Side-chain preferences of a minibinder against a Bacillus competence protein

The target was a competence protein from Bacillus, possibly a single domain of it, with the sequence: MLVNAKEAVLEELFDQYIDQLHMSCTCSRCREDVLALALNAVKPQYVTDQSKLAYIKAELVDKQKNTSMLVTLAEAARKVNENPLCASNRRGRE

The starting minibinder had the sequence: SPAVRRRLLRLARRIARAARRGDERAARRYMRRALRILRRNPRESGLMVELLRSVAEAFESWEELSEEDVNYYRRAIFVLIDLLQ

Co-folded model of the target and the binder:
Amino acid sequence: MLVNAKEAVLEELFDQYIDQLHMSCTCSRCREDVLALALNAVKPQYVTDQSKLAYIKAELVDKQKNTSMLVTLAEAARKVNENPLCASNRRGRE
Amino acid sequence: SPAVRRRLLRLARRIARAARRGDERAARRYMRRALRILRRNPRESGLMVELLRSVAEAFESWEELSEEDVNYYRRAIFVLIDLLQ
Repeated sequence: MLVNAKEAVLEELFDQYIDQLHMSCTCSRCREDVLALALNAVKPQYVTDQSKLAYIKAELVDKQKNTSMLVTLAEAARKVNENPLCASNRRGRE
Repeated sequence: SPAVRRRLLRLARRIARAARRGDERAARRYMRRALRILRRNPRESGLMVELLRSVAEAFESWEELSEEDVNYYRRAIFVLIDLLQ
């Protein structure tokens, strides 16, 4: 099966650090908006082999090797914080 | 530890200000101090701490960094500034 290994990695890192990203709203839409921005900002890494996926996840969750994705997540969270698109938090845009 | 975290926060802010004004020597001095504290406190964790550790370790080999790497570490410093506000 064809999968982008970066999806699983970014989801795990986001879940781990979400409380430290100072998001004003963490509803499912805002979380999806952050992940979409982050995934579009990183080079995708497609694999078709489950053993390669497990290896890539283990390597990229290692704190020494995940800082670039943490920077990308933080930048994405800041963009969503500035312009949240969920219905309950569309303050200051309309 | 709250005291260690406060020292690291102070250094991160000084690094950010030095980087913003282009004062590489000051930024390097503050990064060495931050790395010394981090090596004495390996259990200190959190997003700010991990970003600071990564930047400070990169500065030990700064002369070997490509322009792309330097640009990445500048982004990391600005993320630190945003998180500290």

All structures and binding outcomes here came from computed predictions, not from measurements.

The first step swapped the binder's glycine 46 to serine, leucine 47 to valine and leucine 51 to histidine, all in helix 3. Leu47 had rested against target Tyr17, Gln20 and Leu70, with a backbone hydrogen bond to Gln20. Gly46 had grazed target Tyr17 and Gln20, and Leu51 target Thr67 and Val71. The swaps were expected to hurt greatly. No reliable bound arrangement emerged, perhaps because the shorter valine could not fill leucine's place.

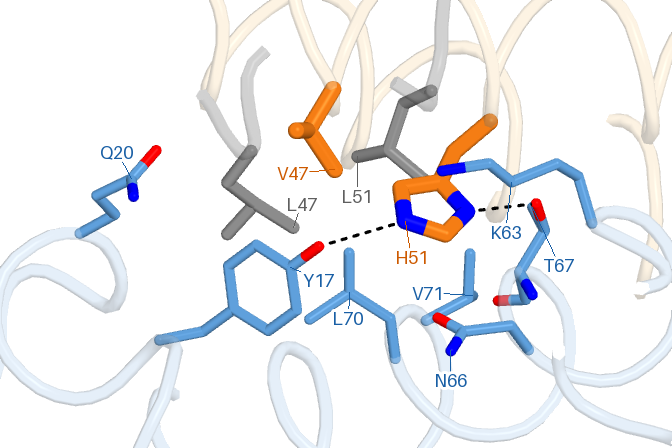
Leucine 51 to histidine and leucine 47 to valine near target Tyr17, Gln20, Thr67 and Leu70, with old side chains gray, new ones orange and target residues blue. In every panel, a dashed line is a polar contact in that particular model; the text counts only contacts that most of the models share.

Next, in helix 4, came tyrosine 72 to alanine and leucine 83 to isoleucine. Tyr72 had covered target Thr67, Ser68 and Val71, hydrogen bonding to the backbone of the first two, while Leu83 had brushed target Gln20, Leu21 and His22. The pair was expected to make little difference and was not kept. Ala72 only skimmed target Val71, and Ile83 target His22, suggesting that the tyrosine's contacts contributed little.

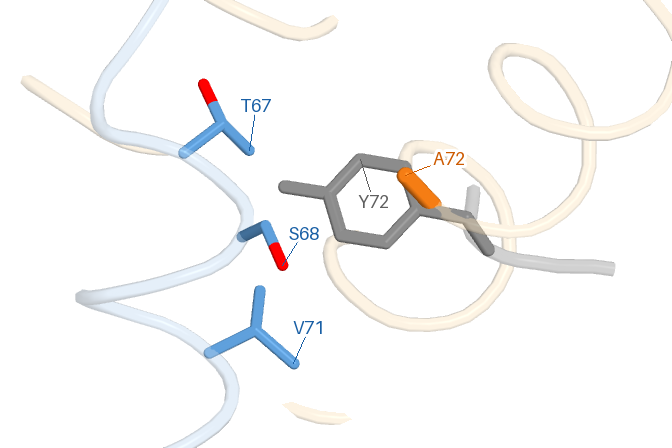
Tyrosine 72 to alanine beside target Thr67, Ser68 and Val71.

The third step combined leucine 47 to serine, at the patch around target Tyr17, with aspartate 82 to tryptophan in helix 4, where the aspartate had formed a salt bridge with target Arg78. This was expected to hurt badly, and the binder could not be placed with confidence. Losing a hydrophobic contact and a charge pair together was a plausible cause.

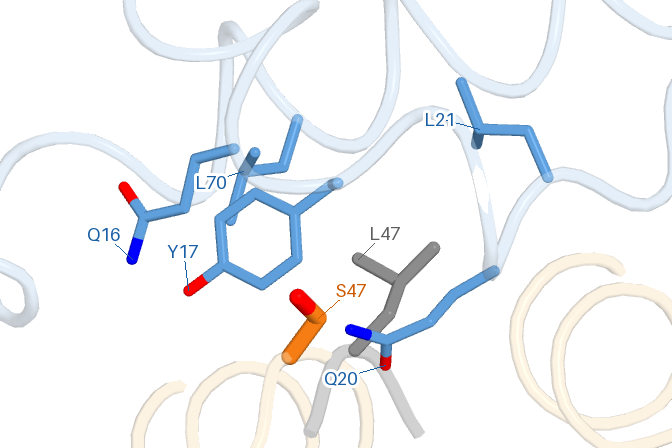
Leucine 47 to serine, overlaid on the earlier pose, near target Tyr17, Gln20 and Leu70.

Alanine 76 to glycine and valine 79 to tyrosine followed, both in helix 4. Ala76 had lightly touched target Val71, and Val79 had sat against target Ala74. These swaps were expected to hurt severely. No dependable complex was predicted, possibly because tyrosine was too large for the space over target Ala74.

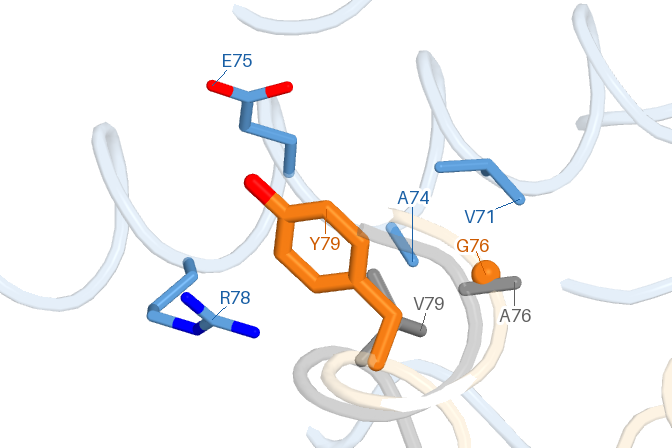
Valine 79 to tyrosine and alanine 76 to glycine opposite target Val71, Ala74 and Glu75.

The fifth step swapped leucine 47 to tyrosine and arginine 75 to tyrosine. The leucine had lain against target Tyr17, Gln20 and Leu70, while the arginine, in helix 4, had met target Val71 and formed a salt bridge with target Glu75. The combination was expected to hurt greatly, leaving the binder's position uncertain. Crowding at 47 or the lost positive charge at 75 could have been responsible.

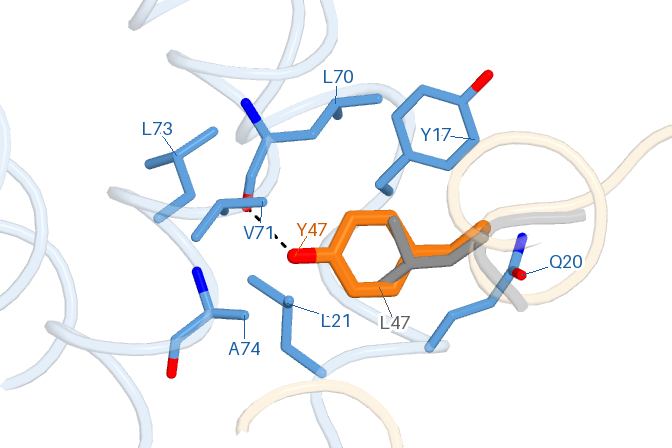
Leucine 47 to tyrosine among target Tyr17, Gln20, Leu21 and Leu70.

Leucine 47 to glutamine was then paired with leucine 83 to lysine, altering the contact with target Tyr17 and Leu70 and a faint one around target Leu21. Together they were expected to hurt heavily. The prediction gave no trustworthy interface, probably because polar side chains are costly to bury against such nonpolar neighbours.

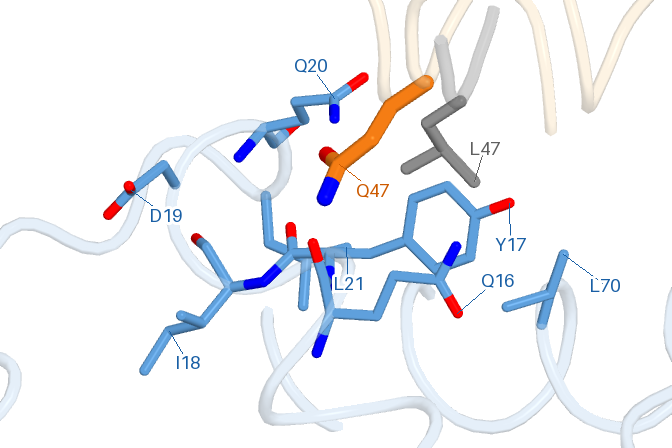
Leucine 47 to glutamine, overlaid on the earlier pose, near target Tyr17, Gln20 and Leu70.

In the seventh step, leucine 47 to phenylalanine accompanied aspartate 82 to alanine, at the positions facing target Tyr17 and Arg78 respectively. This was expected to hurt badly, and no convincing complex resulted. Phenylalanine is still hydrophobic, so shape may have mattered at 47, although the missing salt bridge was another candidate.

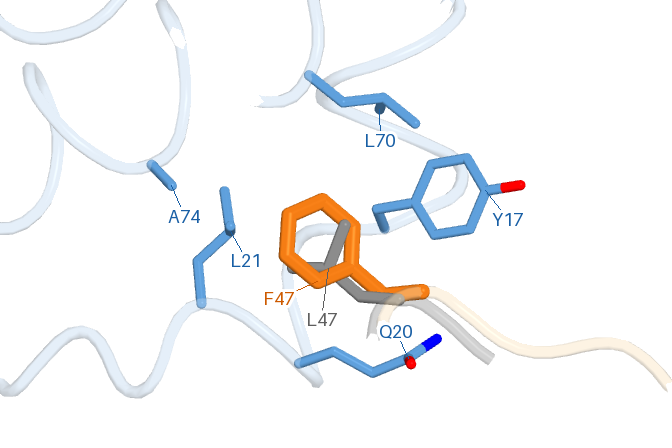
Leucine 47 to phenylalanine beside target Tyr17, Leu21 and Leu70.

The next swaps were glycine 46 to threonine, glutamate 50 to glutamine and valine 79 to histidine. Gly46 had skirted target Tyr17 and Gln20, Glu50 in helix 3 had leaned on target Lys63, and Val79 on target Ala74. The set was expected to hurt greatly. Without a reliable structure the cause remained open, but a larger, polar histidine seemed ill suited to facing an alanine methyl group.

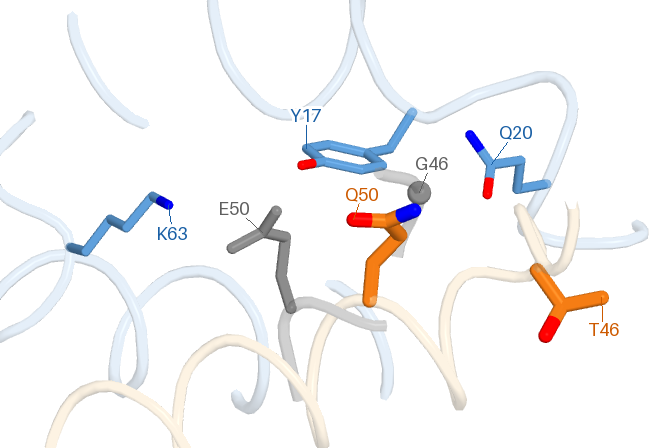
Glutamate 50 to glutamine and glycine 46 to threonine near target Tyr17, Gln20 and Lys63.

The ninth step, still built on the starting design, swapped isoleucine 15 to alanine, tyrosine 73 to alanine and alanine 76 to glycine. Ile15 in helix 1 and Tyr73 in helix 4 had made no lasting contact with the target, and Ala76 had just reached target Val71. The swaps were expected to help, and all three entered the best design so far. Contacts at these positions were unchanged, while binder Tyr72 lost its hydrogen bonds to the target backbone, so the contacts did not explain the gain. Tolerance of Gly76 here did point to Tyr79 as the likelier problem in the fourth step.

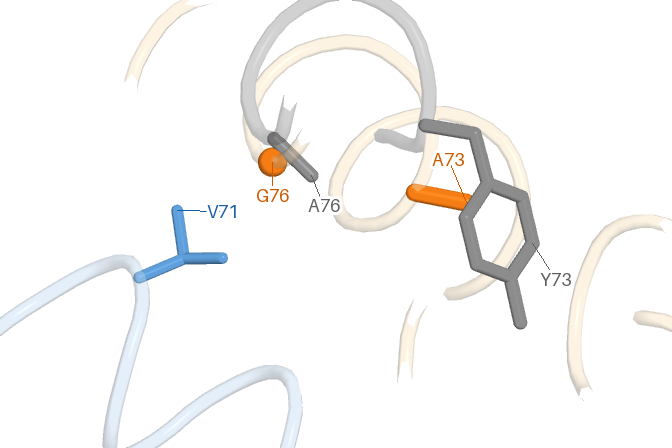
Alanine 76 to glycine and tyrosine 73 to alanine, shown with target Val71.

On this background came arginine 75 to asparagine and leucine 83 to arginine. Arg75 had been paired with target Glu75, and Leu83 now pressed against target Leu21. The step was expected to hurt severely, with no well-defined complex. It had removed a salt bridge and put a charge beside a hydrophobic residue, and either could have been the reason.

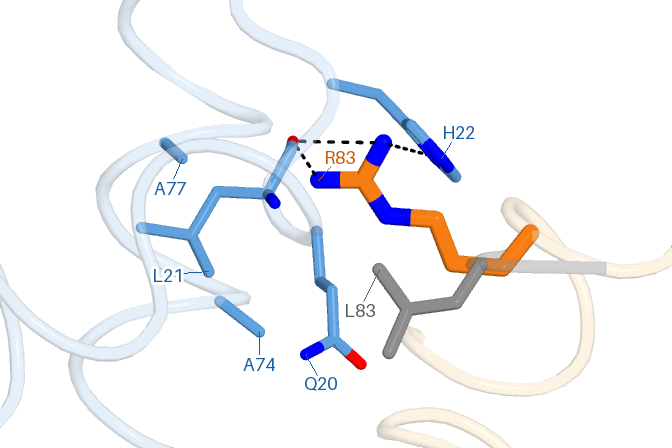
Leucine 83 to arginine near target Gln20, Leu21 and His22.

The eleventh step swapped proline 2 to arginine and glycine 46 to alanine. Pro2, in helix 1, had lacked any consistent target contact, and Gly46 had only brushed target Tyr17 and Gln20. This pair was expected to help greatly and was carried forward. Arg2 stayed out of the interface, but Ala46 made a backbone hydrogen bond to target Gln20. Binder Ser45 also settled against that glutamine and Ser54 gained a hydrogen bond to target Asn66, while Glu50 lost its packing against target Lys63, as did Val79 against target Glu75. Alanine favors helices more than glycine and may have steadied the start of helix 3, though neither swap was tested alone.

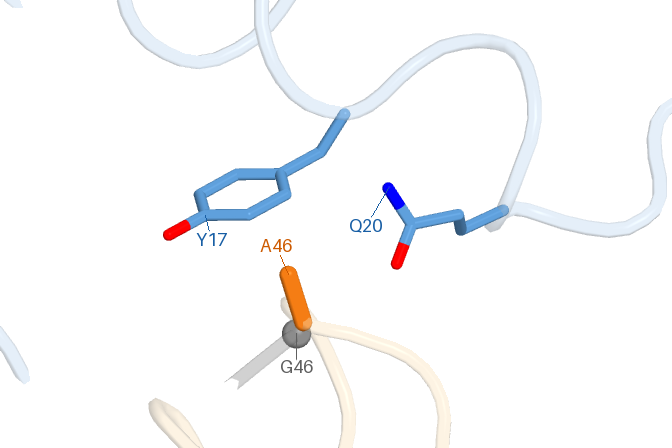
Glycine 46 to alanine beside target Tyr17 and Gln20.

Aspartate 82 to tyrosine was next combined with leucine 83 to histidine. Asp82 had held its salt bridge to target Arg78, and Leu83 had rested on target His22. The result was expected to hurt considerably. Tyr82 lay against target Arg78 without the charge pairing, and His83 against target Leu21. Binder Leu51 replaced Tyr72 against target Val71, and Val79 regained target Glu75. The lost salt bridge or the greater polarity at 83 might have accounted for the decline.

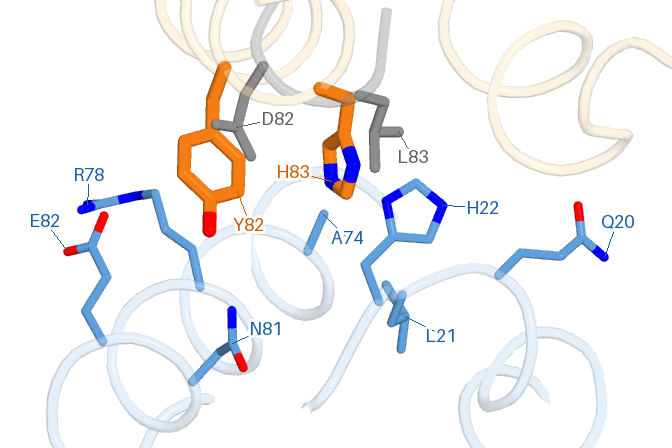
Leucine 83 to histidine and aspartate 82 to tyrosine near target Leu21, His22 and Arg78.

The thirteenth step swapped serine 54 to threonine and valine 79 to asparagine. Ser54, in helix 3, had hydrogen bonded to target Asn66 and Thr67, including the latter's backbone, and Val79 had covered target Ala74. Both together were expected to hurt greatly, and the binder found no clear placement. Threonine's extra methyl may have disturbed the hydrogen bonds, or asparagine may have been too polar for valine's site.

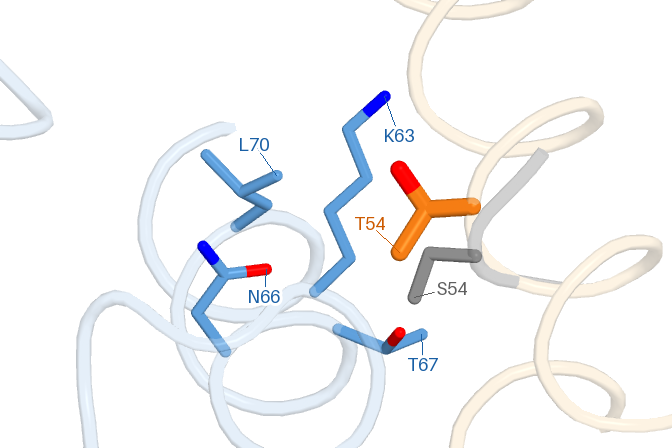
Serine 54 to threonine among target Lys63, Asn66, Thr67 and Leu70.

Arginine 75 to glutamate and valine 79 to tyrosine then changed the partners of target Glu75 and Ala74. These swaps were expected to hurt badly. No credible complex remained, consistent with repulsion between two glutamates and with too much bulk at 79.

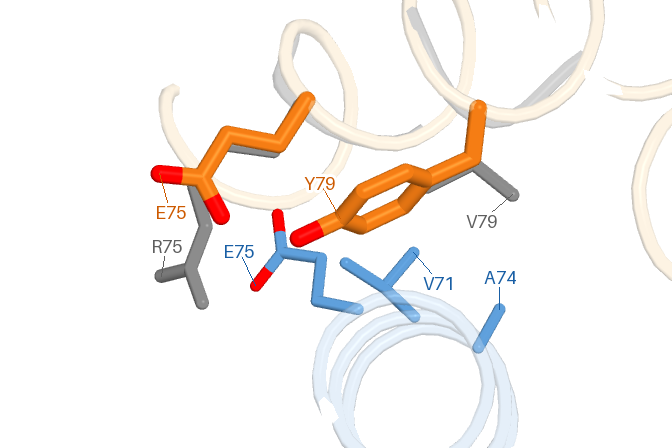
Valine 79 to tyrosine and arginine 75 to glutamate, overlaid on the earlier pose, opposite target Val71, Ala74 and Glu75.

The fifteenth step swapped valine 70 to arginine and aspartate 82 to tyrosine. Val70, in helix 4, had no regular partner on the target, whereas Asp82 had been paired with target Arg78. The swaps were expected to help, and both joined the best design so far. Arg70 made no lasting contact, but Tyr82 lay against target His22 and Arg78 and hydrogen bonded to target Asn81. Binder Leu83 added a backbone hydrogen bond to target His22. This broader contact may have outweighed the lost salt bridge, making His83 the likelier liability in the twelfth step, although a contribution from Arg70 could not be excluded.

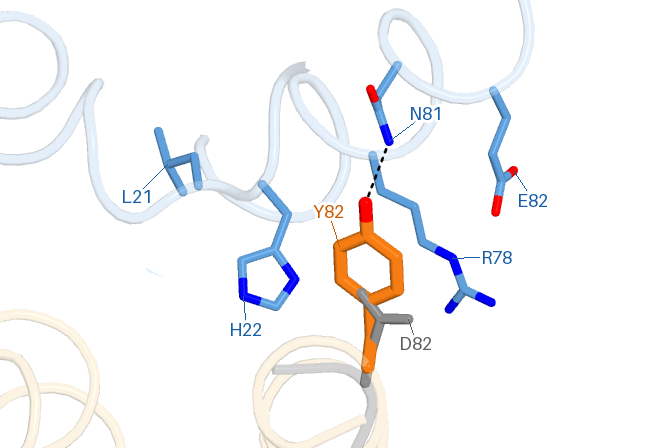
Aspartate 82 to tyrosine beside target His22, Arg78 and Asn81.

Serine 54 to leucine came next, with glutamine 85 to phenylalanine. Ser54 had bonded to target Asn66 and Thr67, and Gln85, at the binder's tail, had grazed target His22. The pair was expected to hurt and was dropped. Leu54 touched target Lys63, Asn66 and Thr67 without hydrogen bonds, and Phe85 found no stable partner. Binder Leu47 gained packing against target Leu70, but Arg53 lost its hydrogen bond to target Asn66 and Leu83 its packing against target His22. Nonpolar contact apparently could not replace hydrogen bonding at this polar patch.

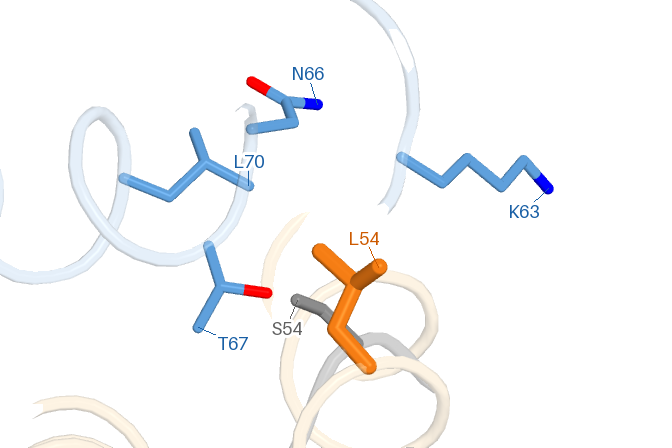
Serine 54 to leucine near target Lys63, Asn66 and Thr67.

The seventeenth step swapped leucine 47 to lysine and arginine 75 to isoleucine. Leu47 had nestled among target Tyr17, Gln20 and Leu21, and Arg75 had kept its salt bridge with target Glu75. The change was expected to hurt greatly, and no reliable interface was obtained. Placing a charge at a largely hydrophobic site while removing one from a salt bridge was the probable explanation.

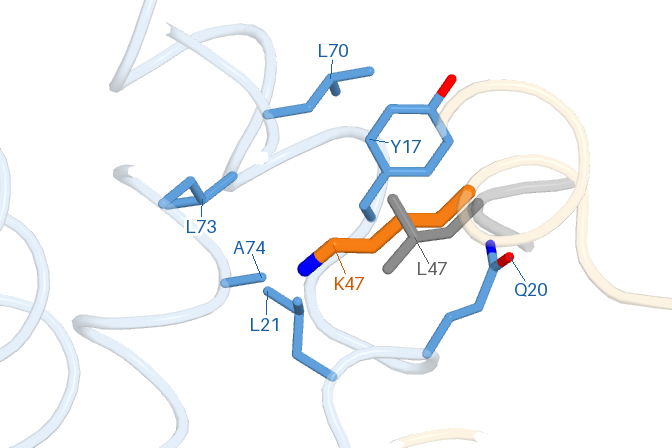
Leucine 47 to lysine, overlaid on the earlier pose, among target Tyr17, Gln20, Leu21 and Leu70.

The best design overall was that of the fifteenth step, which was predicted to bind far better than the start. It carried Arg2, Ala15, Ala46, Arg70, Ala73, Gly76 and Tyr82 in the sequence: SRAVRRRLLRLARRAARAARRGDERAARRYMRRALRILRRNPRESALMVELLRSVAEAFESWEELSEEDRNYARRGIFVLIYLLQ

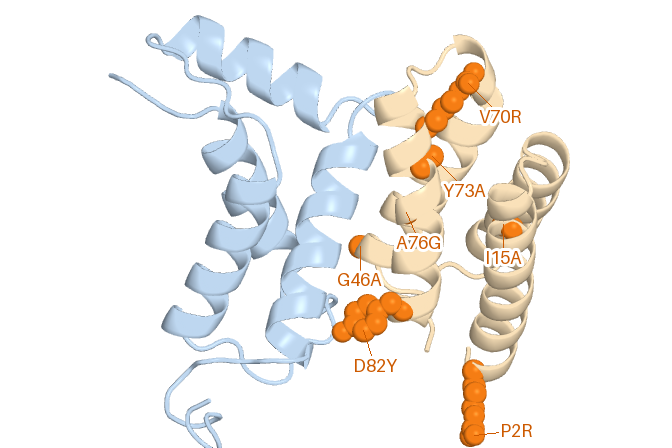
The whole final complex, with the target pale blue, the binder pale orange and side chains that differ from the start as orange spheres.

Taken together, the predictions favored an interface carried by binder helices 3 and 4, although the swaps came in groups and each preference was therefore an inference. On helix 3, they favored a small, helix-forming alanine at 46 beside target Gln20 and a leucine at 47 against target Tyr17, Gln20 and Leu21. Further along, polar side chains suited the surface, with Glu50, Arg53 and Ser54 all hydrogen bonding to target Asn66, and Ser54 also to target Thr67. On helix 4, they favored a positive arginine at 75 opposite target Glu75, a compact valine at 79 over target Ala74, a tyrosine at 82 spanning target His22, Arg78 and Asn81, and an aliphatic residue at 83 beside target Leu21 and His22. Binder Tyr72 touched the target but appeared dispensable. The predictions disfavored every variant that replaced Leu47, Ser54 or Arg75, put a bulky or polar residue at 79, or put a polar or charged one at 83.